Biochemist: The target is a LuxR family transcriptional regulator from Streptomyces, with this sequence: MSPSVTHLAVICDWPLLQLGLTQALEAQPDMRITTLASCVDEVALETADVEVILLINLQSRDQVTSREVARLYRQGHAVIVLSASGAPSDAVLCIKAGARGYLSRQTDACELVSAVRAVASGSDYFGASLAGRSIPAPPPHITGRERQILQFVADGATDREIAAKLNIAENTVHTHLERLRRKSGSRRRAELTRFALENGIIEDDLLE

The starting minibinder is: SNINYMKYLLQKLFMLLVGNGKTKEESKEFLKVFIIYFKKYDYTEDEMFEVVDLIRKFLLEYYGDGDAAFIKELRDIVAQ

Co-folded model of the target and the binder:
Amino acid sequence: MSPSVTHLAVICDWPLLQLGLTQALEAQPDMRITTLASCVDEVALETADVEVILLINLQSRDQVTSREVARLYRQGHAVIVLSASGAPSDAVLCIKAGARGYLSRQTDACELVSAVRAVASGSDYFGASLAGRSIPAPPPHITGRERQILQFVADGATDREIAAKLNIAENTVHTHLERLRRKSGSRRRAELTRFALENGIIEDDLLE
Amino acid sequence: SNINYMKYLLQKLFMLLVGNGKTKEESKEFLKVFIIYFKKYDYTEDEMFEVVDLIRKFLLEYYGDGDAAFIKELRDIVAQ
């Protein structure tokens, strides 16, 4: 079986940088850029097969980048931010908004490729220096698409209803659910919902 | 709001701090902003103290110093 191809969008407000990133990413046999844009508003991403979005907003003001991340996250995309500022409030807000990676402008092409691969495989990527370090045990990582599916499951939606709401094949929903069961050790839908609620991955409207 | 979701986001911030090689003093800036931002939500004081204790454990693990003065500062912010 050939390795799967990760479909990418590159949203970059700096055309020369966008060109360089495009060349570096397209050199990778496991990546395909399906969308290029200068800003989030130029792209109809809700229907695309885009898995990972590289968001580079070099002219951002407070909260602009995090609002863009939140929008893209709600559409089911994994977002990697390439930040101009790296300011604490920007980073915290982007993490809250669902960013899967937050990298500095000085990140080289090799690190960016590694970030895309990690995020496409279901991991967060926040820099290369995690090797050999102990951190407090995080909850199991759940992708943005998996989170969307879990929220619909918690709301009582059937697999067919989820597929319709997300505009994807029902078989794709089954594949995501199988991955979720493996990650959580859960077998039944009720167990998946409990796993998600207990780990703070989704919110239960009935608890609020 | 669900405190486990806040803890999940805090773990992502820890990954960012380690992954970008932040110094202890730099990390404290990010961690303080995190506490200030999330204090605006409907978490109990005890829930927020639990989160501050996770920050103390992180500082101890990664920098070898739980920084009691900084932790007191965070607890004071939580308590008003």
């Amino acid at each position: 079986m050939s390795p799967s191809v990760t479909h990418l969008a590159v949203i970059c407000d700096w055309p020369l940088l966008q060109l360089g990133l495009t060349q570096a990413l397209e050199a990778q046999p496991d990546m395909r850029i399906t969308t290029l844009a200068s800003c989030v508003d130029e792209v109809a991403l809700e229907t695309a097969d885009v898995e990972v979005i590289l968001l580079i907003n070099l002219q951002s003001r407070d909260q602009v980048t995090s609002r863009e991340v939140a929008r893209l996250y709600r559409q089911g995309h994994a977002v990697i931010v390439l930040s101009a500022s790296g300011a604490p409030s920007d980073a915290v807000l982007c993490i809250k908004a669902g960013a899967r990676g937050y990298l500095s402008r000085q990140t080289d092409a090799c690190e960016l490729v590694s970030a895309v691969r990690a995020v496409a495989s279901g991991s967060d990527y926040f820099g290369a220096s995690l090797a050999g370090r102990s951190i407090p045990a995080p909850p199991p990582h759940i992708t943005g698409r998996e989170r969307q599916i879990l929220q619909f499951v918690a709301d009582g939606a059937t697999d067919r209803e989820i597929a319709a709401k997300l505009n994807i094949a029902e078989n794709t929903v089954h594949t995501h659910l199988e991955r979720l069961r493996r990650k959580s050790g859960s077998r039944r839908r009720a167990e998946l919902t409990r796993f998600a609620l207990e780990n703070g991955i989704i919110e239960d409207d009935l608890l609020e | 709001s669900n405190i486990n979701y806040m803890k999940y986001l805090l773990q992502k911030l820890f990954m960012l701090l380690v992954g970008n090689g932040k110094t202890k003093e730099e990390s404290k800036e990010f961690l303080k902003v995190f506490i200030i931002y999330f204090k605006k939500y409907d978490y109990t004081e005890d829930e927020m103290f639990e989160v501050v204790d996770l920050i103390r454990k992180f500082l101890l693990e990664y920098y070898g110093d739980g920084d009691a003065a900084f932790i007191k500062e965070l607890r004071d912010i939580v308590a008003q």

All structures and binding effects here are computed predictions, not measurements.

Is Asn20Val, in the binder's first helix, likely to strengthen binding?

Structural biologist: No, it is predicted to weaken it greatly. Asn20 hydrogen-bonds to the backbone of target Phe126, which a valine side chain cannot do. That may be why the variant has no reliable placement on the target.

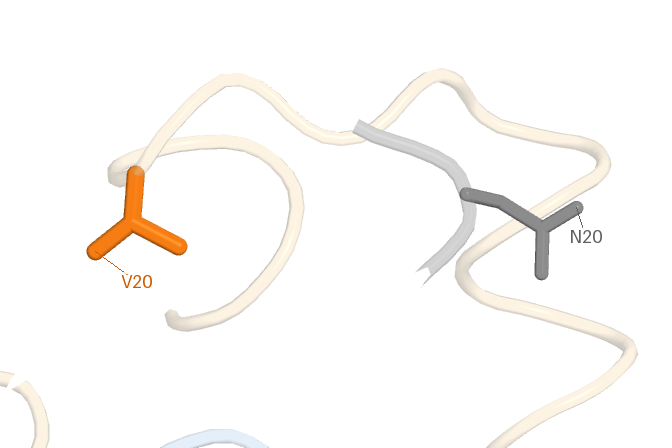
Asn20Val, with the old side chain gray and the new one orange; target residues, blue in these close-ups, are too distant to draw here. Dashes in these pictures mark polar contacts in a single prediction; the text goes by what most predictions agree on, which may be fewer bonds.

Biochemist: Is the variant with Leu13Ala and Phe38Trp predicted to bind more strongly?

Structural biologist: No, far more weakly by prediction. In the parent, Leu13 rests against target Val92 and Ile95, and Phe38 against target Lys96. Alanine could leave a hollow and tryptophan could crowd its neighbors, but the new complex is too uncertain to blame either.

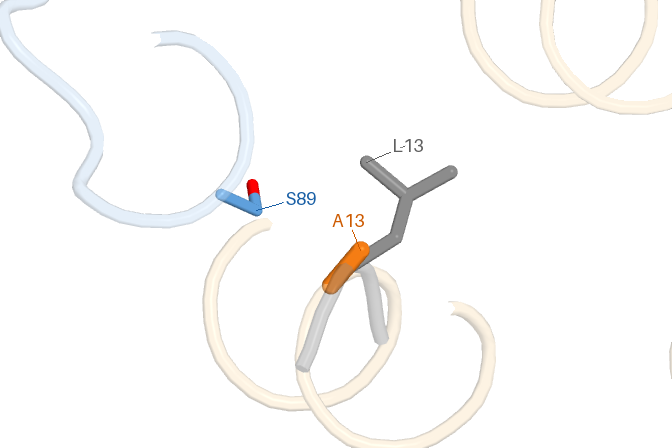
Leu13Ala, shown with target Ser89.

Biochemist: How should Gln11Ala with Leu16Asn rank against the parent?

Structural biologist: Below it in predicted binding, with no dependable pose. Gln11 touches target Pro138, while Leu16 sits among target Ile95, Tyr102 and Phe126. A polar amide seems a poor match for that hydrophobic patch, though both mutations may contribute.

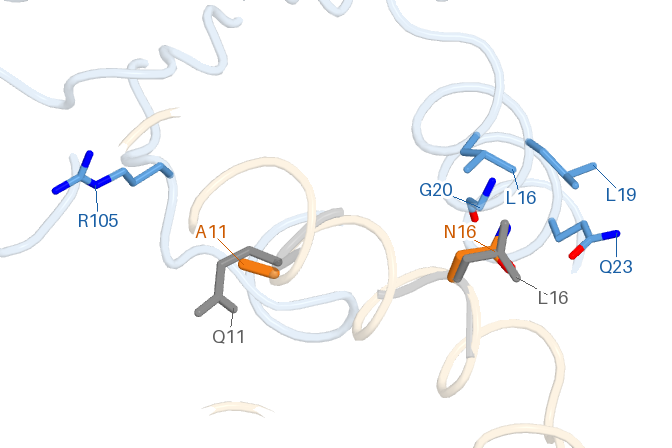
Leu16Asn and Gln11Ala, with the target's own Leu16, Leu19, Gly20, Gln23 and Arg105.

Biochemist: After Glu29Gly, how well does the binder bind?

Structural biologist: Less well than before, the predictions suggest, and its placement becomes unclear. Glu29, in the second helix, only grazes target Pro88, so contacts explain little. Glycine's flexibility may loosen the helix.

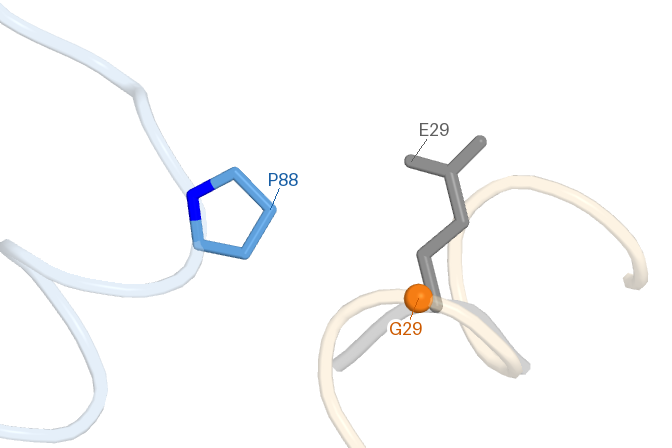
Glu29Gly, shown with target Pro88.

Biochemist: Is Leu16Gln likely to make the binder stickier?

Structural biologist: No, it is expected to be much less sticky, and no convincing complex emerges. This time the binder's Leu16 changes alone. Glutamine is similar in size but polar, which suggests that target Ile95, Tyr102 and Phe126 need a nonpolar partner.

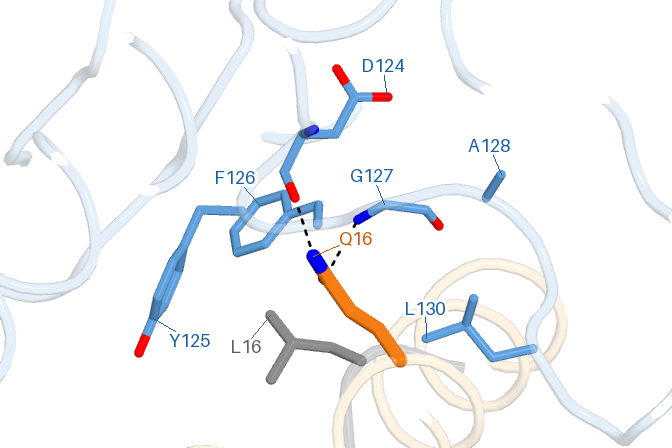
Leu16Gln, with target Asp124, Tyr125, Phe126, Gly127, Ala128 and Leu130.

Biochemist: Is Gly19Tyr likely to strengthen binding?

Structural biologist: No, predicted binding falls sharply. Gly19, in the first helix, hydrogen-bonds through its backbone to target Ser129. Such a close approach probably leaves no room for an aromatic ring, although the variant's geometry is too doubtful to confirm a clash.

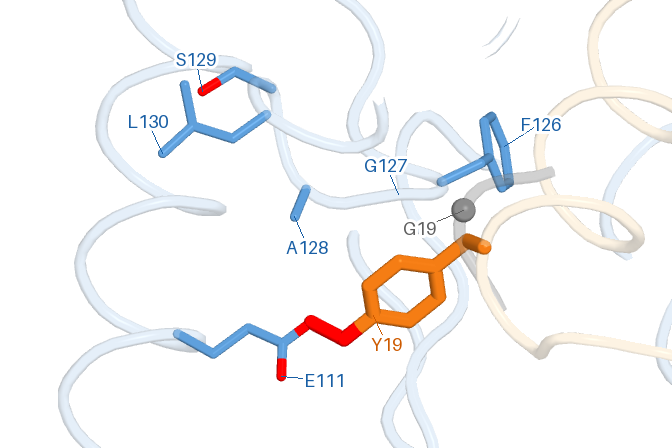
Gly19Tyr, with target Glu111 and the stretch from Phe126 to Leu130.

Biochemist: Is the Tyr37Glu variant predicted to bind more strongly?

Structural biologist: Yes, much more strongly as modelled. Tyr37, in the second helix, lies against target Leu93 and Lys96. Glutamate keeps the Leu93 contact, adds target Val92 and forms a salt bridge with Lys96. That charge pairing plausibly drives the gain. The first helix also picks up contacts, including binder Val18 with target Ile135. This variant becomes the parent.

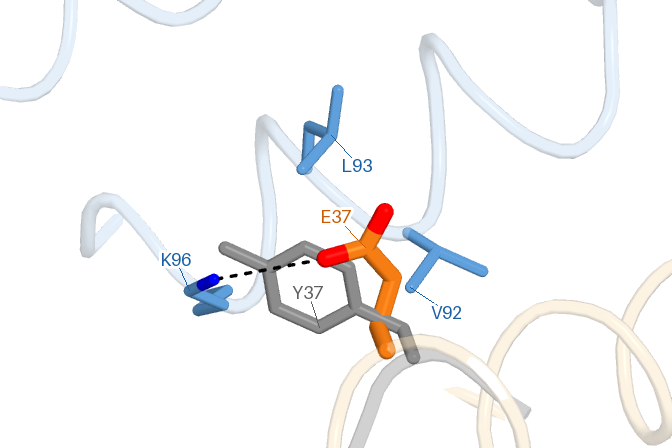
Tyr37Glu, with target Val92, Leu93 and Lys96.

Biochemist: Where should Leu9Ile with Lys12Glu rank against that parent?

Structural biologist: Far below it in computed binding, without a trustworthy pose. Both first-helix residues touch target Ile95 in the parent, and Lys12 also meets target Phe126 and forms a salt bridge with Asp124. Glutamate might repel that aspartate, even with target Arg100 nearby, but its effect cannot be separated from the isoleucine's.

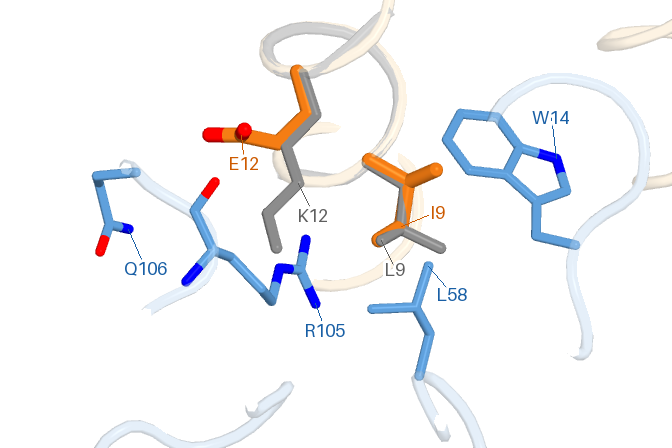
Lys12Glu and Leu9Ile, with target Trp14, Leu58, Arg105 and Gln106.

Biochemist: How well does the binder do after Gly19Asn?

Structural biologist: It is predicted to bind less well. Asparagine touches target Gly127 and hydrogen-bonds to the Phe126 backbone, but glycine's backbone bonding to target Ser129 disappears. Binder Leu16 also loses target Ile95, and binder Val18 loses target Leu130 and Ile135. Even a modest side chain seems to disturb the surrounding fit.

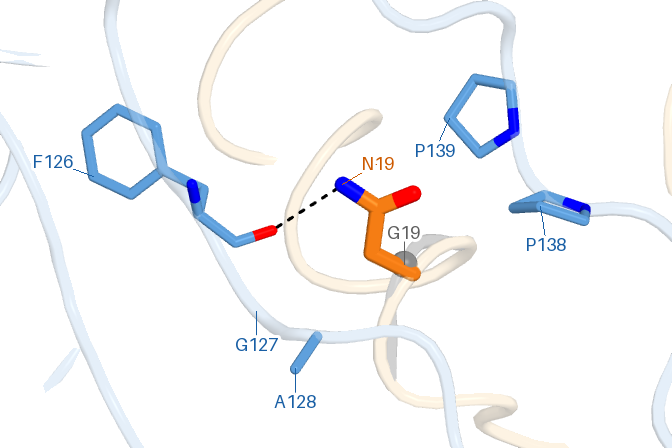
Gly19Asn, with target Phe126, Gly127, Ala128, Pro138 and Pro139.

Biochemist: Is Tyr62Gln likely to make it stickier?

Structural biologist: No, far less sticky in the prediction, with no settled position on the target. Tyr62, in the third helix, only brushes target Arg133 and Ile135 in the parent, so the contacts don't account for so large a drop.

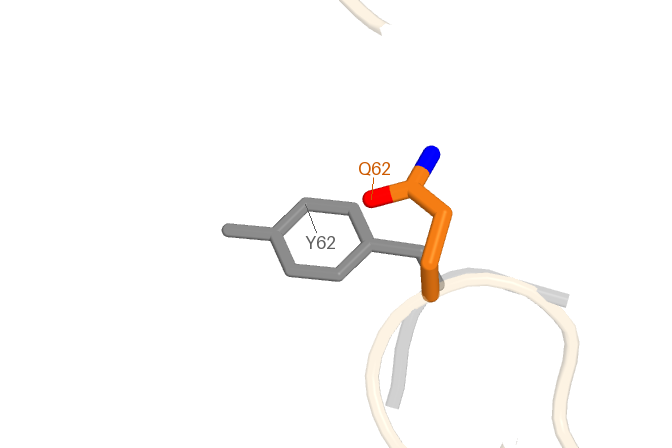
Tyr62Gln, with no target residue near enough to draw.

Biochemist: Are Leu9Ala and Phe30Tyr together likely to strengthen binding?

Structural biologist: Yes, predicted binding improves. Ala9 retains only a trace of leucine's contact with target Ile95, while Tyr30, in the second helix, covers target Pro88 and Ala91 as phenylalanine does. The binder shifts, so that its Tyr5 hydrogen-bonds to the backbone of target Lys96 and its Tyr8 to target Asp124. Losses include binder Lys12's salt bridge and binder Leu16's contact with Ile95. The new seating may explain the gain, but neither mutation can take sole credit. Both join Glu37 in the parent.

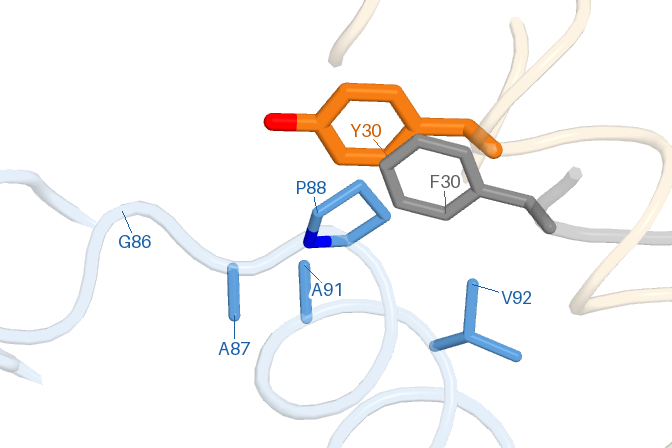
Phe30Tyr, with target Gly86, Ala87, Pro88, Ala91 and Val92.

Biochemist: Is the variant with Tyr8His and Phe34Val predicted to bind more strongly?

Structural biologist: No, its computed binding is far weaker and its arrangement uncertain. In the parent, Tyr8 bonds to target Asp124 and touches Pro138, while Phe34, in the second helix, leans on target Val92. Both replacements are smaller, and either might fall short of its partners.

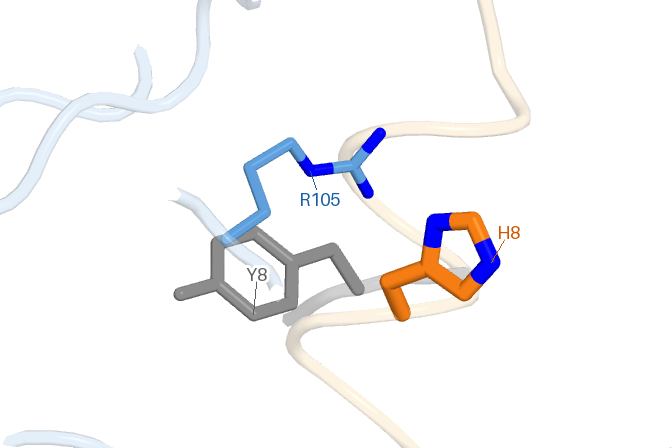
Tyr8His, shown with target Arg105.

Biochemist: How should Gly19Leu rank against the parent?

Structural biologist: Far below it in predicted binding. Glycine now just skims the target loop from Phe126 to Ala128. Leucine reaches target Gly127, Leu130 and Arg133, but binder Tyr8 trades its packing against target Asp124 and Pro138 for Pro139. As with tyrosine and asparagine, added bulk here probably disrupts how the helix sits.

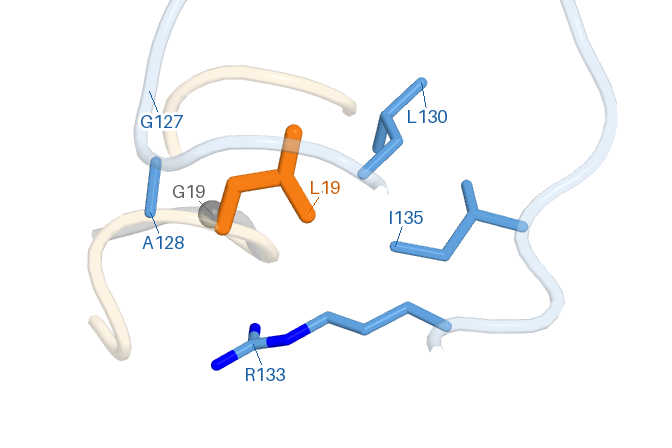
Gly19Leu, with target Gly127, Ala128, Leu130, Arg133 and Ile135.

Biochemist: After Tyr41Asp, how well does it bind?

Structural biologist: Better than before, according to the predictions. Tyr41, in a binder loop, rests against target Lys96, and aspartate turns that contact into a salt bridge. The pose shifts, with binder Tyr5 settling against the same lysine and binder Glu37 giving up its salt bridge. Extra negative charge near Lys96 appears helpful even though the bridge merely changes hands. Asp41 is carried forward.

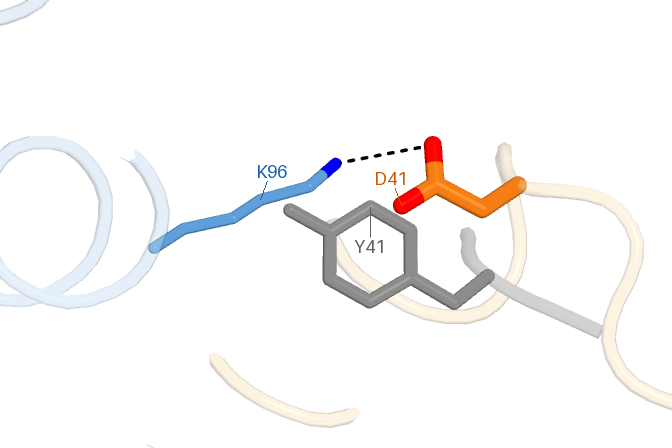
Tyr41Asp, shown with target Lys96.

Biochemist: Is Val33Leu likely to make the binder stickier?

Structural biologist: No, predicted binding is about unchanged. Val33, in the second helix, contacts target Ser89 and Val92, whereas leucine contacts Pro88 and Ser89. Binder Tyr5 gains target Tyr73, but binder Leu13 and Phe34 lose Val92. The gains and losses may cancel, and the parent keeps valine.

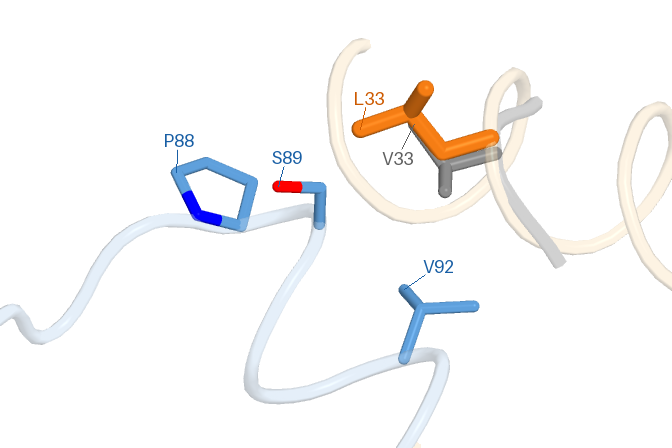
Val33Leu, with target Pro88, Ser89 and Val92.

Biochemist: Is Tyr30Asp with Phe38Tyr likely to strengthen binding?

Structural biologist: No, the pair is expected to weaken it. Asp30 keeps target Pro88 but loses Ala91, while Tyr38 preserves the contact with target Lys96. Binder Tyr5 loses its hold on target Lys96 and Gly98. A short, charged side chain may suit the nonpolar Pro88 and Ala91 poorly, though the hydroxyl at position 38 could also matter.

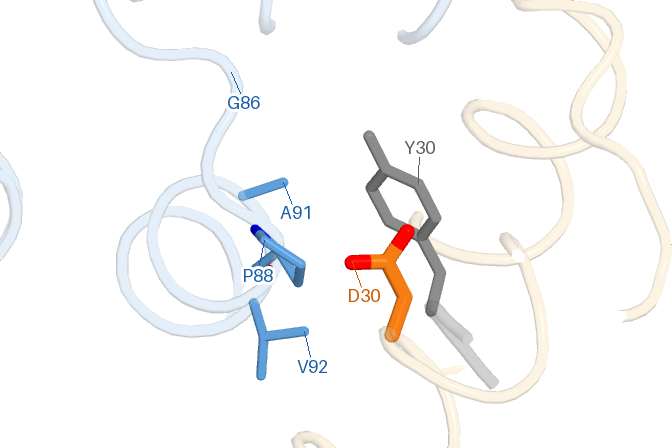
Tyr30Asp, with target Gly86, Pro88, Ala91 and Val92.

Biochemist: Which design comes out best overall?

Structural biologist: The one carrying Leu9Ala, Phe30Tyr, Tyr37Glu and Tyr41Asp. Its interface is modelled with confidence, and it is predicted to bind far better than the start. Its sequence is: SNINYMKYALQKLFMLLVGNGKTKEESKEYLKVFIIEFKKDDYTEDEMFEVVDLIRKFLLEYYGDGDAAFIKELRDIVAQ

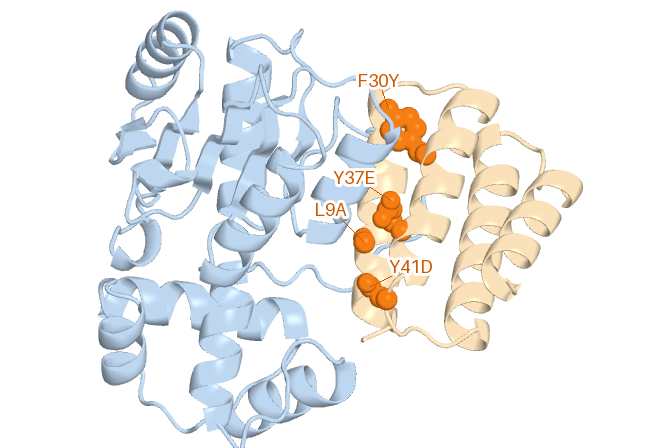
The whole final complex, with the target pale blue, the binder pale orange and the side chains that differ from the start as orange spheres.

Biochemist: So what does this target want from a binder?

Structural biologist: The predictions favor acidic side chains at binder positions 37 and 41, near target Lys96, where each mutation helps as a single step. Beside them, they favor hydrophobic coverage: binder Leu13 and Phe34 on target Val92, binder Leu16 on target Tyr102 and Phe126, and an aromatic ring at 30 over target Pro88 and Ala91. Position 33 accepts valine or leucine. The best design also has binder Tyr8 and Lys12 facing target Asp124, and a small residue at 9, although the evidence for positions 8, 9, 12, 13, 30 and 34 comes only from paired mutations.

They also favor keeping the binder's Gly19, Asn20, Glu29 and Tyr62, even where direct contacts are sparse. The clearest things to avoid are a polar residue at 16, added bulk at 19, valine at 20, glycine at 29 and glutamine at 62.